Biochemist: A methionine on a helix near the C-terminus of the target sits among several aromatic side chains of this nanobody. The target is the protein-export protein SecB from Azotobacter vinelandii.

Its sequence is: MTEQASNGAAQDGQNAQFSLQRIYVRDLSFEAPKAPEIFRQDWKPSVQLDLNTRQKALDGGDFYEVVLSLSVTVKTGEEVAFIAEVQQAGIFLIKGLDAEAMGHTLGAFCPSLLFPYAREALDNLVVRGSFPALMLAPVNFDVLYAQELARMQAEGQASGTVQ

The starting nanobody is: EVQLVESGGGLVQPGGSLTLSCAASGFDLDDHGLAWYRQAPGKKRELVAYINTGGSAKYMKSVKGRFTISRDNAKNSVYLQMNSLRAEDTAVYYCAAKKGFFKKFYWGQGTLVTVSS

Folding the sequences together gives this model.
């Protein structure tokens, strides 16, 4: 009983290792800029979710911090009801993967492990703000990762110029 | 002032090697994903290589095994080692950086690489 219950790393990579060492919140914030007046309005929510991930190699490349950032803005009508944000982090020990597998693990698998913790934190904040529970839909990080890789194949778009 | 400045381009014979460098100023690269793109005359810009903040790299098929992207966070720089160069590698090469995987890239000015006898 030497590794996590991972089937995909067993072939040539018998020395492959994956272990979650620590999970923590780097940042957590909530604001309701139109309280208390917003509570008198009909609840017709529209939700905007902004999602981002980043990674940092720690001790010569075997340990990595992965951070999942979720930012949610909810409006009712045209009024902002609340803004909630979490930066959910984990420290992972990852050894024995080739470059493609490492990229996918850091960019998709690690964020997928962090997402339930981030979702729980956001949902709890929203309820503590006296708003209806948000219940964010599941996110398929494999699909998001693949889609962003495909977008990076495209030319640079009309983006801001570095000056 | 935020800048990415490429260097190391030039004329090289087929089969030769060249190292491109890109230095960042005005911000730290250590929390950025880094890429090299290239644009040949009359063609769309295409991704050559990407390296995430954790050091994992991905390459376009035509350069895999010949090109290596690397980062040196202490020098605030990203590199592209190009070996076994071919005429088809002739292009302006651009350095690019983004803070967070799903953000848009910031771009450098480009450096010309010409592979010809």
């Amino acid at each position: 009983m030497t590794e996590q219950a991972s089937n995909g790393a067993a072939q040539d990579g018998q020395n492959a290792q994956f272990s979650l060492q620590r999970i923590y919140v780097r940042d957590l914030s909530f604001e309701a800029p139109k309280a208390p007046e917003i509570f008198r309005q009909d609840w017709k929510p529209s939700v905007q979710l902004d999602l981002n991930t980043r990674q940092k190699a720690l001790d010569g490349g075997d340990f990595y911090e992965v951070v999942l950032s979720l930012s949610v803005t909810v409006k009712t009508g045209e009024e902002v009801a609340f803004i909630a944000e979490v930066q959910q982090a984990g420290i992972f020990l990852i050894k024995g993967l080739d470059a493609e597998a490492m990229g996918h693990t850091l960019g998709a698998f690690c964020p997928s492990l962090l997402f339930p913790y981030a979702r729980e934190a956001l949902d709890n904040l929203v309820v503590r703000g006296s708003f209806p529970a948000l219940m964010l839909a599941p996110v398929n990080f494999d699909v998001l990762y693949a889609q962003e890789l495909a977008r990076m194949q495209a030319e640079g778009q009309a983006s801001g110029t570095v000056q | 002032e935020v800048q990415l400045v490429e260097s190391g381009g030039g004329l090289v014979q087929p089969g030769g090697s060249l190292t491109l460098s890109c230095a960042a100023s005005g911000f730290d690269l250590d929390d950025h994903g880094l890429a090299w793109y290239r644009q040949a005359p009359g063609k769309k810009r295409e991704l050559v290589a990407y390296i995430n903040t954790g050091g994992s790299a991905k390459y376009m098929k035509s350069v895999k095994g010949r090109f290596t992207i690397s980062r040196d966070n202490a020098k605030n720089s990203v590199y592209l080692q190009m070996n076994s160069l071919r005429a088809e590698d002739t292009a302006v090469y651009y350095c690019a950086a983004k803070k967070g995987f799903f953000k848009k890239f910031y771009w450098g000015q480009g450096t010309l690489v010409t592979v010809s006898s």

How do they meet?

Structural biologist: That methionine is target Met152, surrounded by binder Leu47, Tyr50, Phe101 and Phe105. The binder's CDR3 loop also lies against a target strand at Asn52 and Thr53, while CDR2 reaches target Gln55. Numbering is sequential along each chain and follows no antibody scheme. Every structure and binding outcome here is a computed prediction, with no experiment behind it.

Biochemist: Each variant changes the working design, meaning the best nanobody so far. What does Y50D+T53Y+K99Y do?

Structural biologist: Binder Tyr50 rests on target Met152, Thr53 hydrogen-bonds to target Gln55, and Lys99 grazes target Asn52. Predicted binding is greatly reduced. No reliable pose emerges, so lost packing and crowding at the strand are only possible explanations.

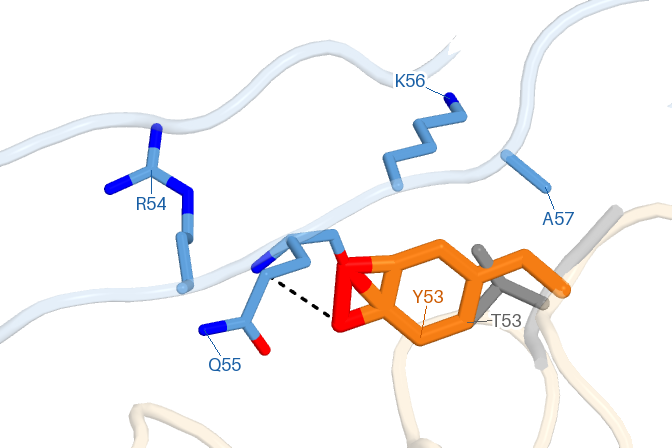
T53Y near target Arg54, Gln55, Lys56 and Ala57, with the old binder overlaid on the new pose (old side chain gray, new orange, target blue). Dashes in these pictures mark polar contacts in a single prediction; a bond that most other predictions lack is treated as absent in the text.

Biochemist: And D30E+K98R+G100Q?

Structural biologist: Binder Lys98 forms a salt bridge with target Glu148, while Asp30 skims target Lys56 and Gly100 skims target Asn52 and Thr53. The variant is far inferior by the score and cannot be placed with confidence. Both charges are conserved, so side-chain shape or the loss of glycine's flexibility may be responsible.

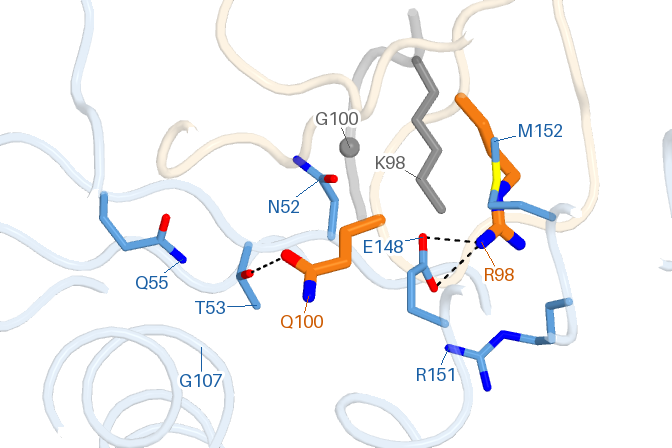
G100Q and K98R with target Asn52, Thr53, Glu148 and Arg151.

Biochemist: What about T53Q+K98V+G100S?

Structural biologist: These replace the threonine bonded to target Gln55, the lysine paired with target Glu148 and the glycine beside the strand. Predicted binding is sharply reduced, with no dependable pose. Valine cannot form a salt bridge, which may contribute.

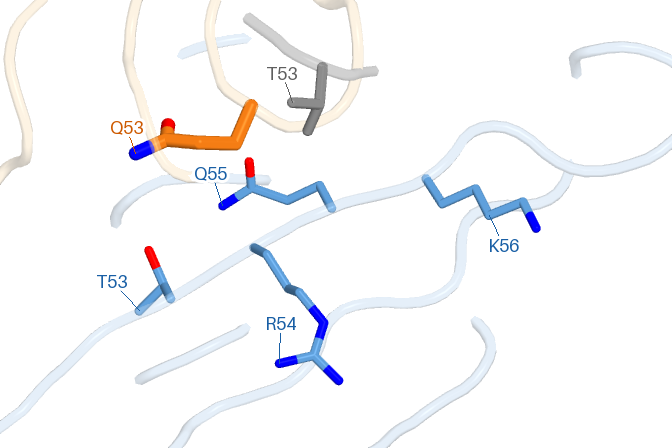
T53Q beside target Thr53, Arg54, Gln55 and Lys56.

Biochemist: How does N52D+K58Q+K103R fare?

Structural biologist: Binder Asn52 lightly touches target Gln55, Gly103 and Leu106. Lys58 lies against target Leu149, and Lys103 against target Asn52. This variant is superior by the score and becomes the working design. Binder Arg103 keeps that packing and adds a salt bridge to target Asp50, whereas Asp52 and Gln58 make only faint contacts. Arginine's broad guanidinium group suits a carboxylate, so the bridge is a plausible cause, though its effect is not isolated.

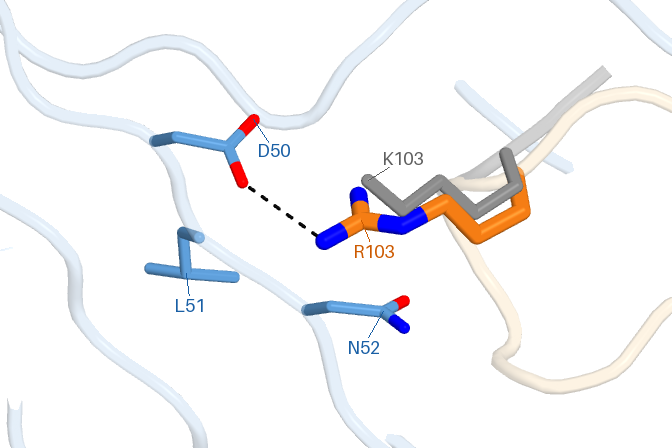
K103R with target Asp50, Leu51 and Asn52.

Biochemist: What happens with T53D+G55M+G100E?

Structural biologist: Binder Thr53 bonds to the backbone of target Gln55, Gly55 brushes target Ala99, and Gly100 sits loosely by the strand. Predicted binding is reduced. The aspartate bonds to the backbone of target Lys56 instead, the methionine finds no steady partner, and the glutamate leans on target Asn52. Binder Leu47 leaves target Met152 and Phe101 leaves target Leu149, suggesting that adjustments at the strand cost packing on the helix.

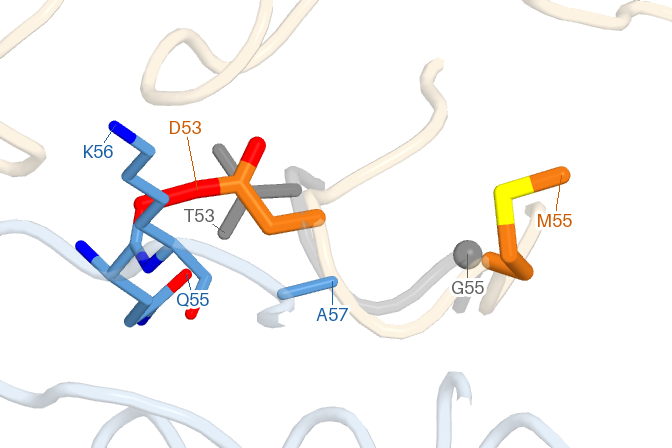
T53D and G55M near target Gln55, Lys56 and Ala57.

Biochemist: And G54A+S56I+K104P?

Structural biologist: Binder Gly54 grazes target Tyr64, Met102 and Leu106. Ser56 hydrogen-bonds to the target backbone at Ala99 and Gly103, and Lys104 just reaches target Gln157. Predicted binding is greatly improved, and all three substitutions carry forward. Binder Ala54 makes a main-chain hydrogen bond with target Gln55 and nestles against target Gln55, Lys56 and Tyr64. Ile56 covers target Ala99 and Met102, while Pro104 hardly contacts anything. The added nonpolar surface probably helps CDR2 fit, and proline may stiffen CDR3, but their shares cannot be separated.

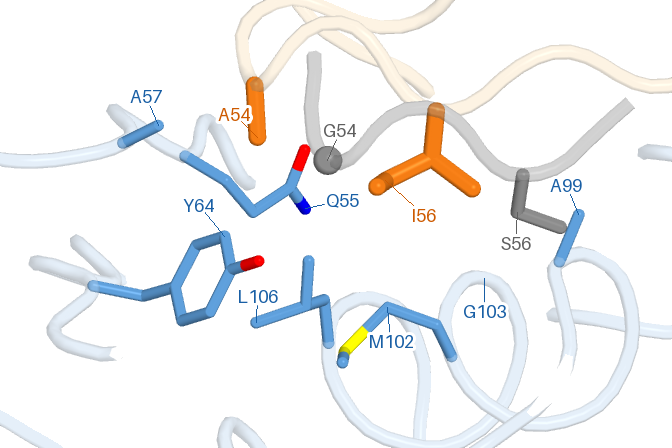
G54A and S56I with target Gln55, Tyr64, Ala99 and Met102.

Biochemist: What does G100T+R103W+F105N give?

Structural biologist: Binder Gly100 borders the strand, Arg103 pairs with target Asp50, and Phe105 lies on target Met152. The result is far inferior by the score. Threonine hydrogen-bonds to target Asn52 and Thr53, tryptophan lies along the strand, and asparagine bonds to target Glu155. However, the salt bridges to target Asp50 and Glu148 disappear, as does the phenylalanine's packing. The new hydrogen bonds apparently cannot compensate.

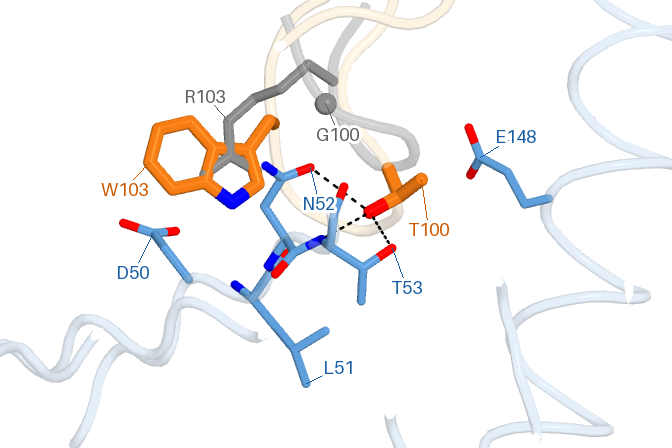
R103W and G100T with target Asp50, Leu51, Asn52 and Thr53.

Biochemist: How about H32Y+F105W?

Structural biologist: Binder His32 has no stable contact, and Phe105 touches target Met152. Predicted binding is essentially unchanged, so the working design stays. The tyrosine also lacks a partner, while tryptophan keeps target Met152 and reaches target Glu155. A larger aromatic ring seems tolerated here, without evident benefit.

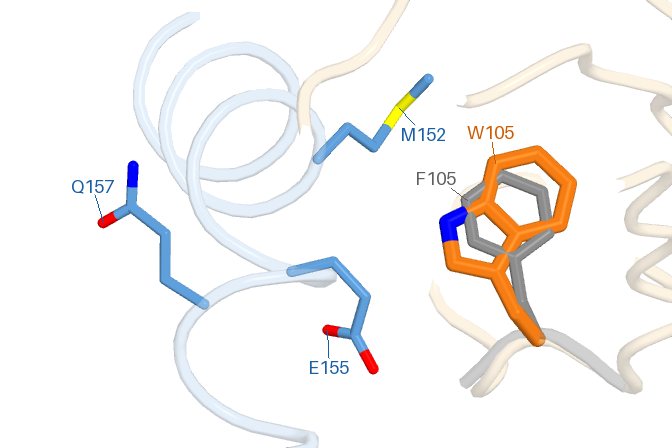
F105W beside target Met152, Glu155 and Gln157.

Biochemist: And D52S+I56E+Q58W?

Structural biologist: Binder Asp52 skims target Gln55 and Leu106, Ile56 covers target Ala99 and Met102, and Gln58 now hydrogen-bonds to target Tyr145. Predicted binding is strongly reduced. Serine has no lasting contact, glutamate retains only target Met102, and tryptophan meets target Gln153. Binder Ala54 also loses its main-chain bond. Placing a charge against a nonpolar patch is one likely cost.

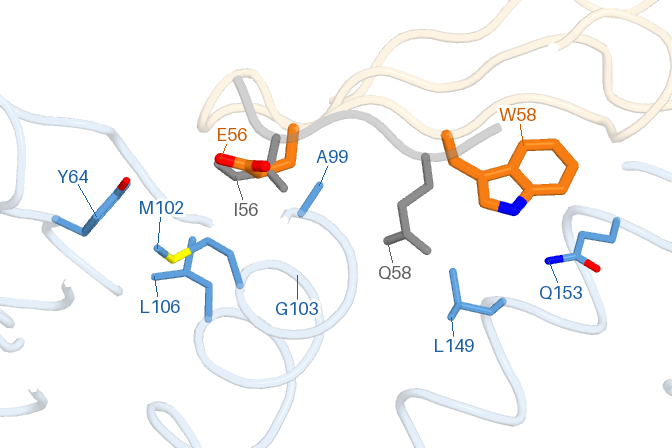
I56E and Q58W with target Ala99, Met102, Leu149 and Gln153.

Biochemist: What comes of T53Q+I56W+Q58Y?

Structural biologist: The old threonine and glutamine bond to target Gln55 and Tyr145, respectively, and the isoleucine sits on target Ala99 and Met102. By the score, the variant is inferior. Both new rings keep those partners and add hydrogen bonds, to target Tyr64 and Gly103. Yet binder Gln53 merely rests on target Gln55, and Ala54 loses its bond and packing there. Bulkier residues may lift CDR2 off the strand.

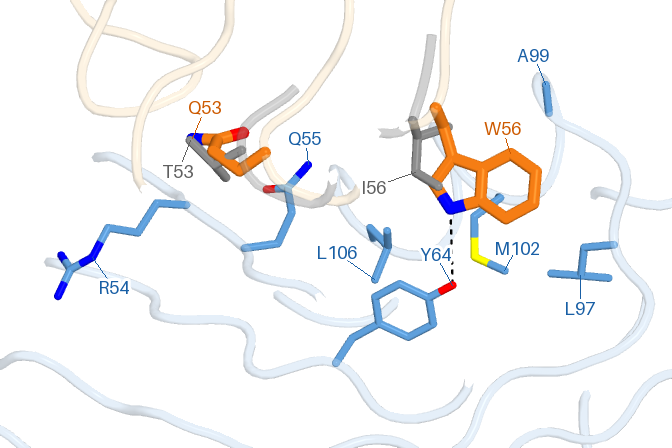
I56W and T53Q with target Gln55, Tyr64, Ala99 and Met102.

Biochemist: What about D31Q+Y50W+K98N?

Structural biologist: Binder Asp31 brushes target Arg54, Tyr50 and Lys98 both touch target Met152, and Lys98 bridges to target Glu148. Predicted binding is much reduced. Glutamine gains packing against target Arg54, and tryptophan against target Leu149, but the short, neutral asparagine scarcely reaches target Glu148. Losing that salt bridge plausibly outweighs the extra packing.

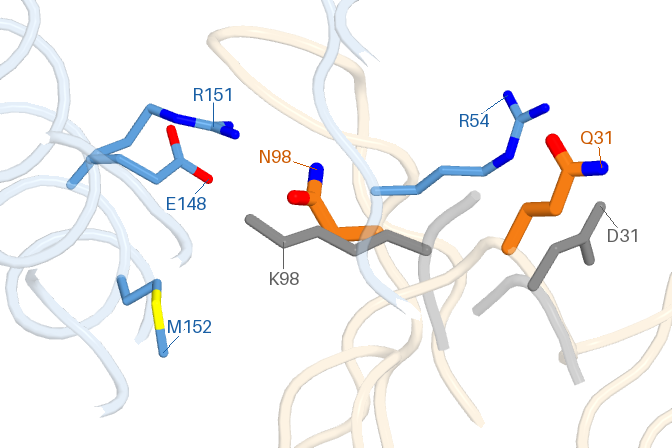
K98N and D31Q with target Arg54, Glu148, Arg151 and Met152.

Biochemist: And A54Q+I56M+F102E?

Structural biologist: Binder Ala54 fits against target Gln55, Lys56 and Tyr64, Ile56 against target Ala99 and Met102, and Phe102 among target Leu51, Asn52, Leu144 and Glu148. This one is far inferior by the score, and its placement is uncertain. In the old pose, glutamate would face two leucines and a like charge, which is probably unfavorable.

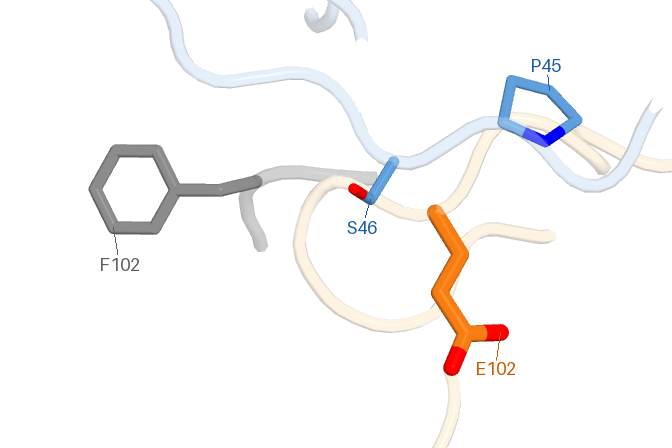
F102E with target Pro45 and Ser46, the old binder overlaid on the new pose.

Biochemist: How does G33V+K99D turn out?

Structural biologist: Binder Gly33 has no steady contact, and Lys99 bonds through its backbone to target Asn52. Predicted binding is improved, making this the working design. Binder Asp99 keeps that bond and adds both a backbone hydrogen bond and a salt bridge to target Arg54. Turning a positive charge negative beside an arginine is a reasonable explanation. Binder Val33 still has no regular partner, though it could help indirectly.

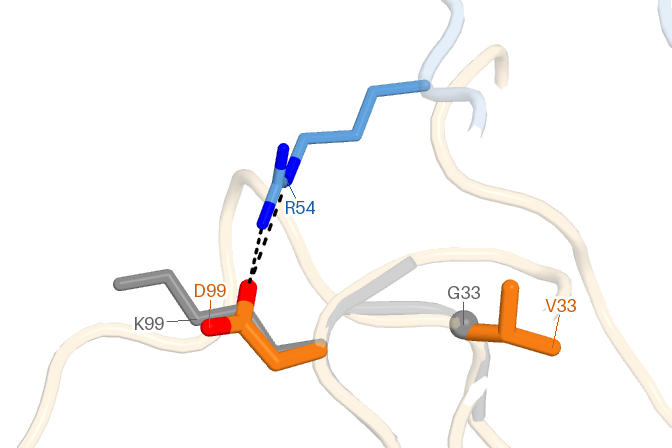
K99D and G33V with target Arg54.

Biochemist: What does I56V+D99E+F101Y do?

Structural biologist: Binder Ile56 covers target Ala99 and Met102, Asp99 pairs with target Arg54, and Phe101 lies against target Tyr145, Glu148, Leu149 and Met152. The variant is about level by the score and is not kept. Valine and tyrosine preserve most of the packing. Glutamate loses the bridge to target Arg54, but binder Asp31 forms one, which may compensate.

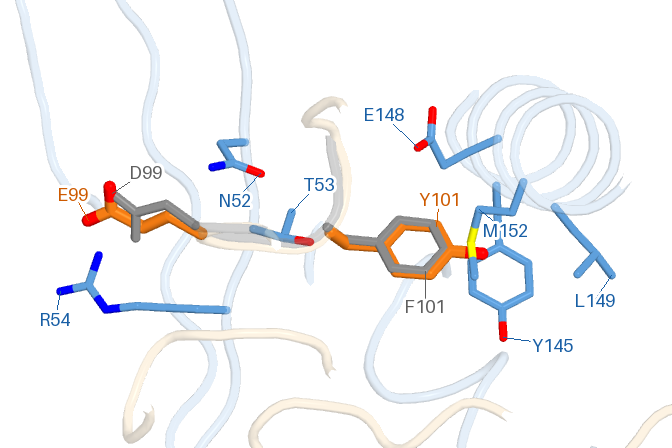
F101Y and D99E with target Arg54, Tyr145, Glu148 and Met152.

Biochemist: And T53Y+D99W+R103L?

Structural biologist: Binder Thr53 bonds to target Gln55, while Asp99 and Arg103 pair with target Arg54 and Asp50. Predicted binding is heavily reduced. Tyrosine hydrogen-bonds along the strand, but binder Ala54 loses its hold on target Gln55. Tryptophan and leucine offer packing where there were salt bridges, so the charged strand probably loses partners that suit it better.

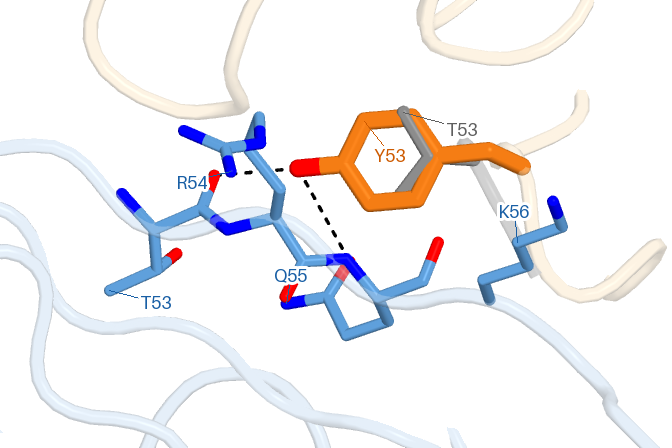
T53Y alongside target Thr53, Arg54, Gln55 and Lys56.

Biochemist: What happens with A54H+G100W+F101I?

Structural biologist: Binder Ala54 adjoins target Gln55, Gly100 skims the strand, and Phe101 links that strand to the target's Met152 helix. The variant is far inferior by the score, and the pose moves. Histidine ends up by target Met102 and Leu106, and tryptophan spreads as far as target Val67, Ser69 and Gln87. Isoleucine keeps the backbone bonds but packs only against target Glu148. Added bulk may displace the binder while the missing ring loosens its grip.

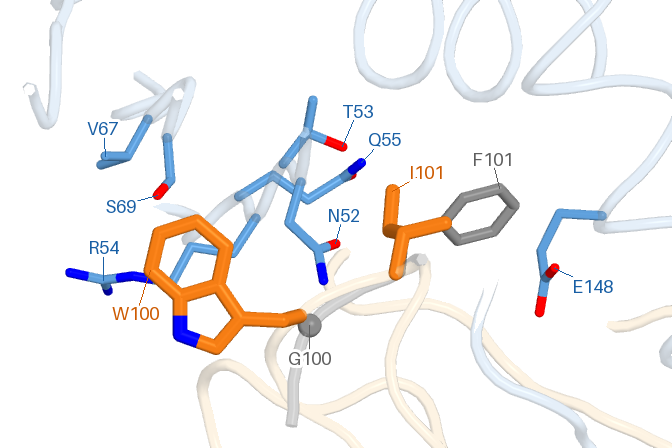
F101I and G100W with target Asn52, Val67, Ser69 and Glu148.

Biochemist: How about D99Y+F102T+F105I?

Structural biologist: Binder Asp99 bridges to target Arg54, Phe102 fills the space between target Leu51 and Leu144, and Phe105 touches target Met152. Predicted binding is greatly reduced, and the binder shifts. Tyrosine rests on target Asn52, threonine only grazes target Asp50, and isoleucine meets target Glu155. The loss of a charge pair and both rings likely leaves CDR3 poorly anchored.

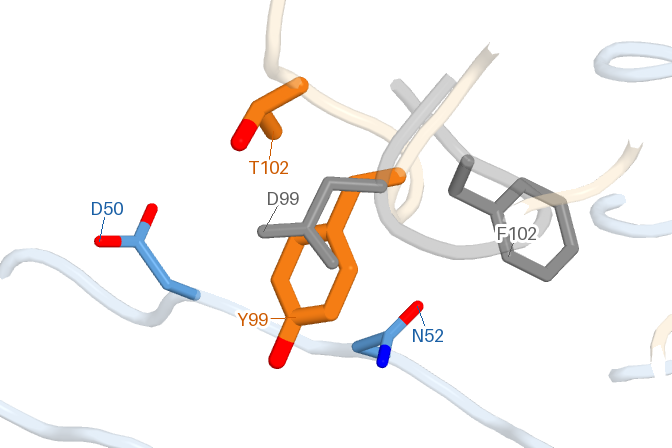
F102T and D99Y near target Asp50 and Asn52, the old binder overlaid on the new pose.

Biochemist: And F101V+F102R?

Structural biologist: Together these binder rings span from target Leu51 across to Leu144, Tyr145, Glu148, Leu149 and Met152. The variant is inferior by the score. Valine's packing shrinks to target Glu148, and arginine touches target Leu51 while approaching the positive target Arg151. Less nonpolar burial and some charge repulsion could both contribute.

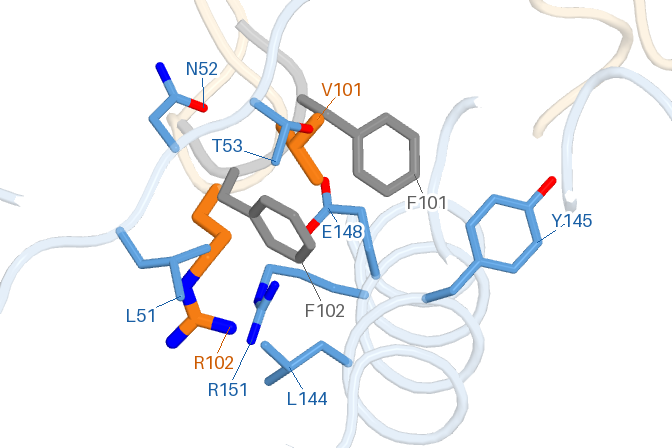
F102R and F101V with target Leu51, Leu144, Glu148 and Arg151.

Biochemist: Which design is best overall?

Structural biologist: The one carrying G33V+N52D+G54A+S56I+K58Q+K99D+K103R+K104P. It is far superior to the start by the score, and its interface is confidently predicted.

Its sequence is: EVQLVESGGGLVQPGGSLTLSCAASGFDLDDHVLAWYRQAPGKKRELVAYIDTAGIAQYMKSVKGRFTISRDNAKNSVYLQMNSLRAEDTAVYYCAAKDGFFRPFYWGQGTLVTVSS

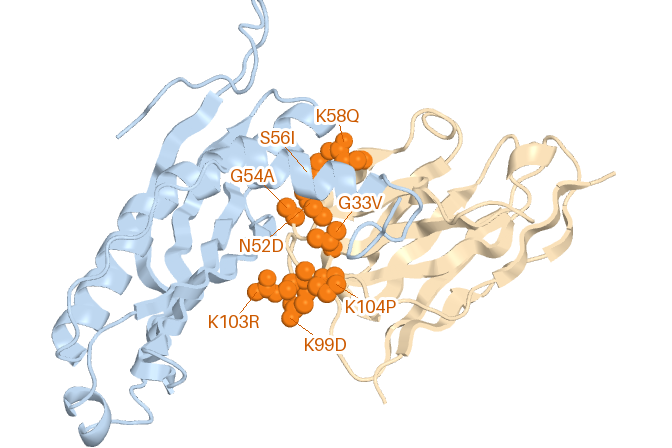
The whole final complex, with the target pale blue, the binder pale orange and side chains that differ from the start as orange spheres.

Biochemist: So what does this target want from a binder?

Structural biologist: Because substitutions come in groups, preferences at single positions are inferences. The predictions favor an aromatic core in CDR3: phenylalanine or tyrosine at 101, phenylalanine at 102, and phenylalanine or tryptophan at 105. These rings cover the target helix from Leu144 to Met152, helped by binder Leu47 and Tyr50, while the loop's backbone bonds to the target strand. Around that core they favor complementary charges, with binder Lys98 facing target Glu148, Asp99 facing target Arg54, and Arg103 facing target Asp50.

In CDR2 they favor compact residues: threonine at 53 and alanine at 54 against target Gln55, and isoleucine or valine at 56 against target Ala99 and Met102. Binder position 100 appears best left as glycine. The predictions argue against bulk at binder positions 53 and 54, charge at 56 or 102, and trading the aromatic rings or salt bridges for extra contacts elsewhere.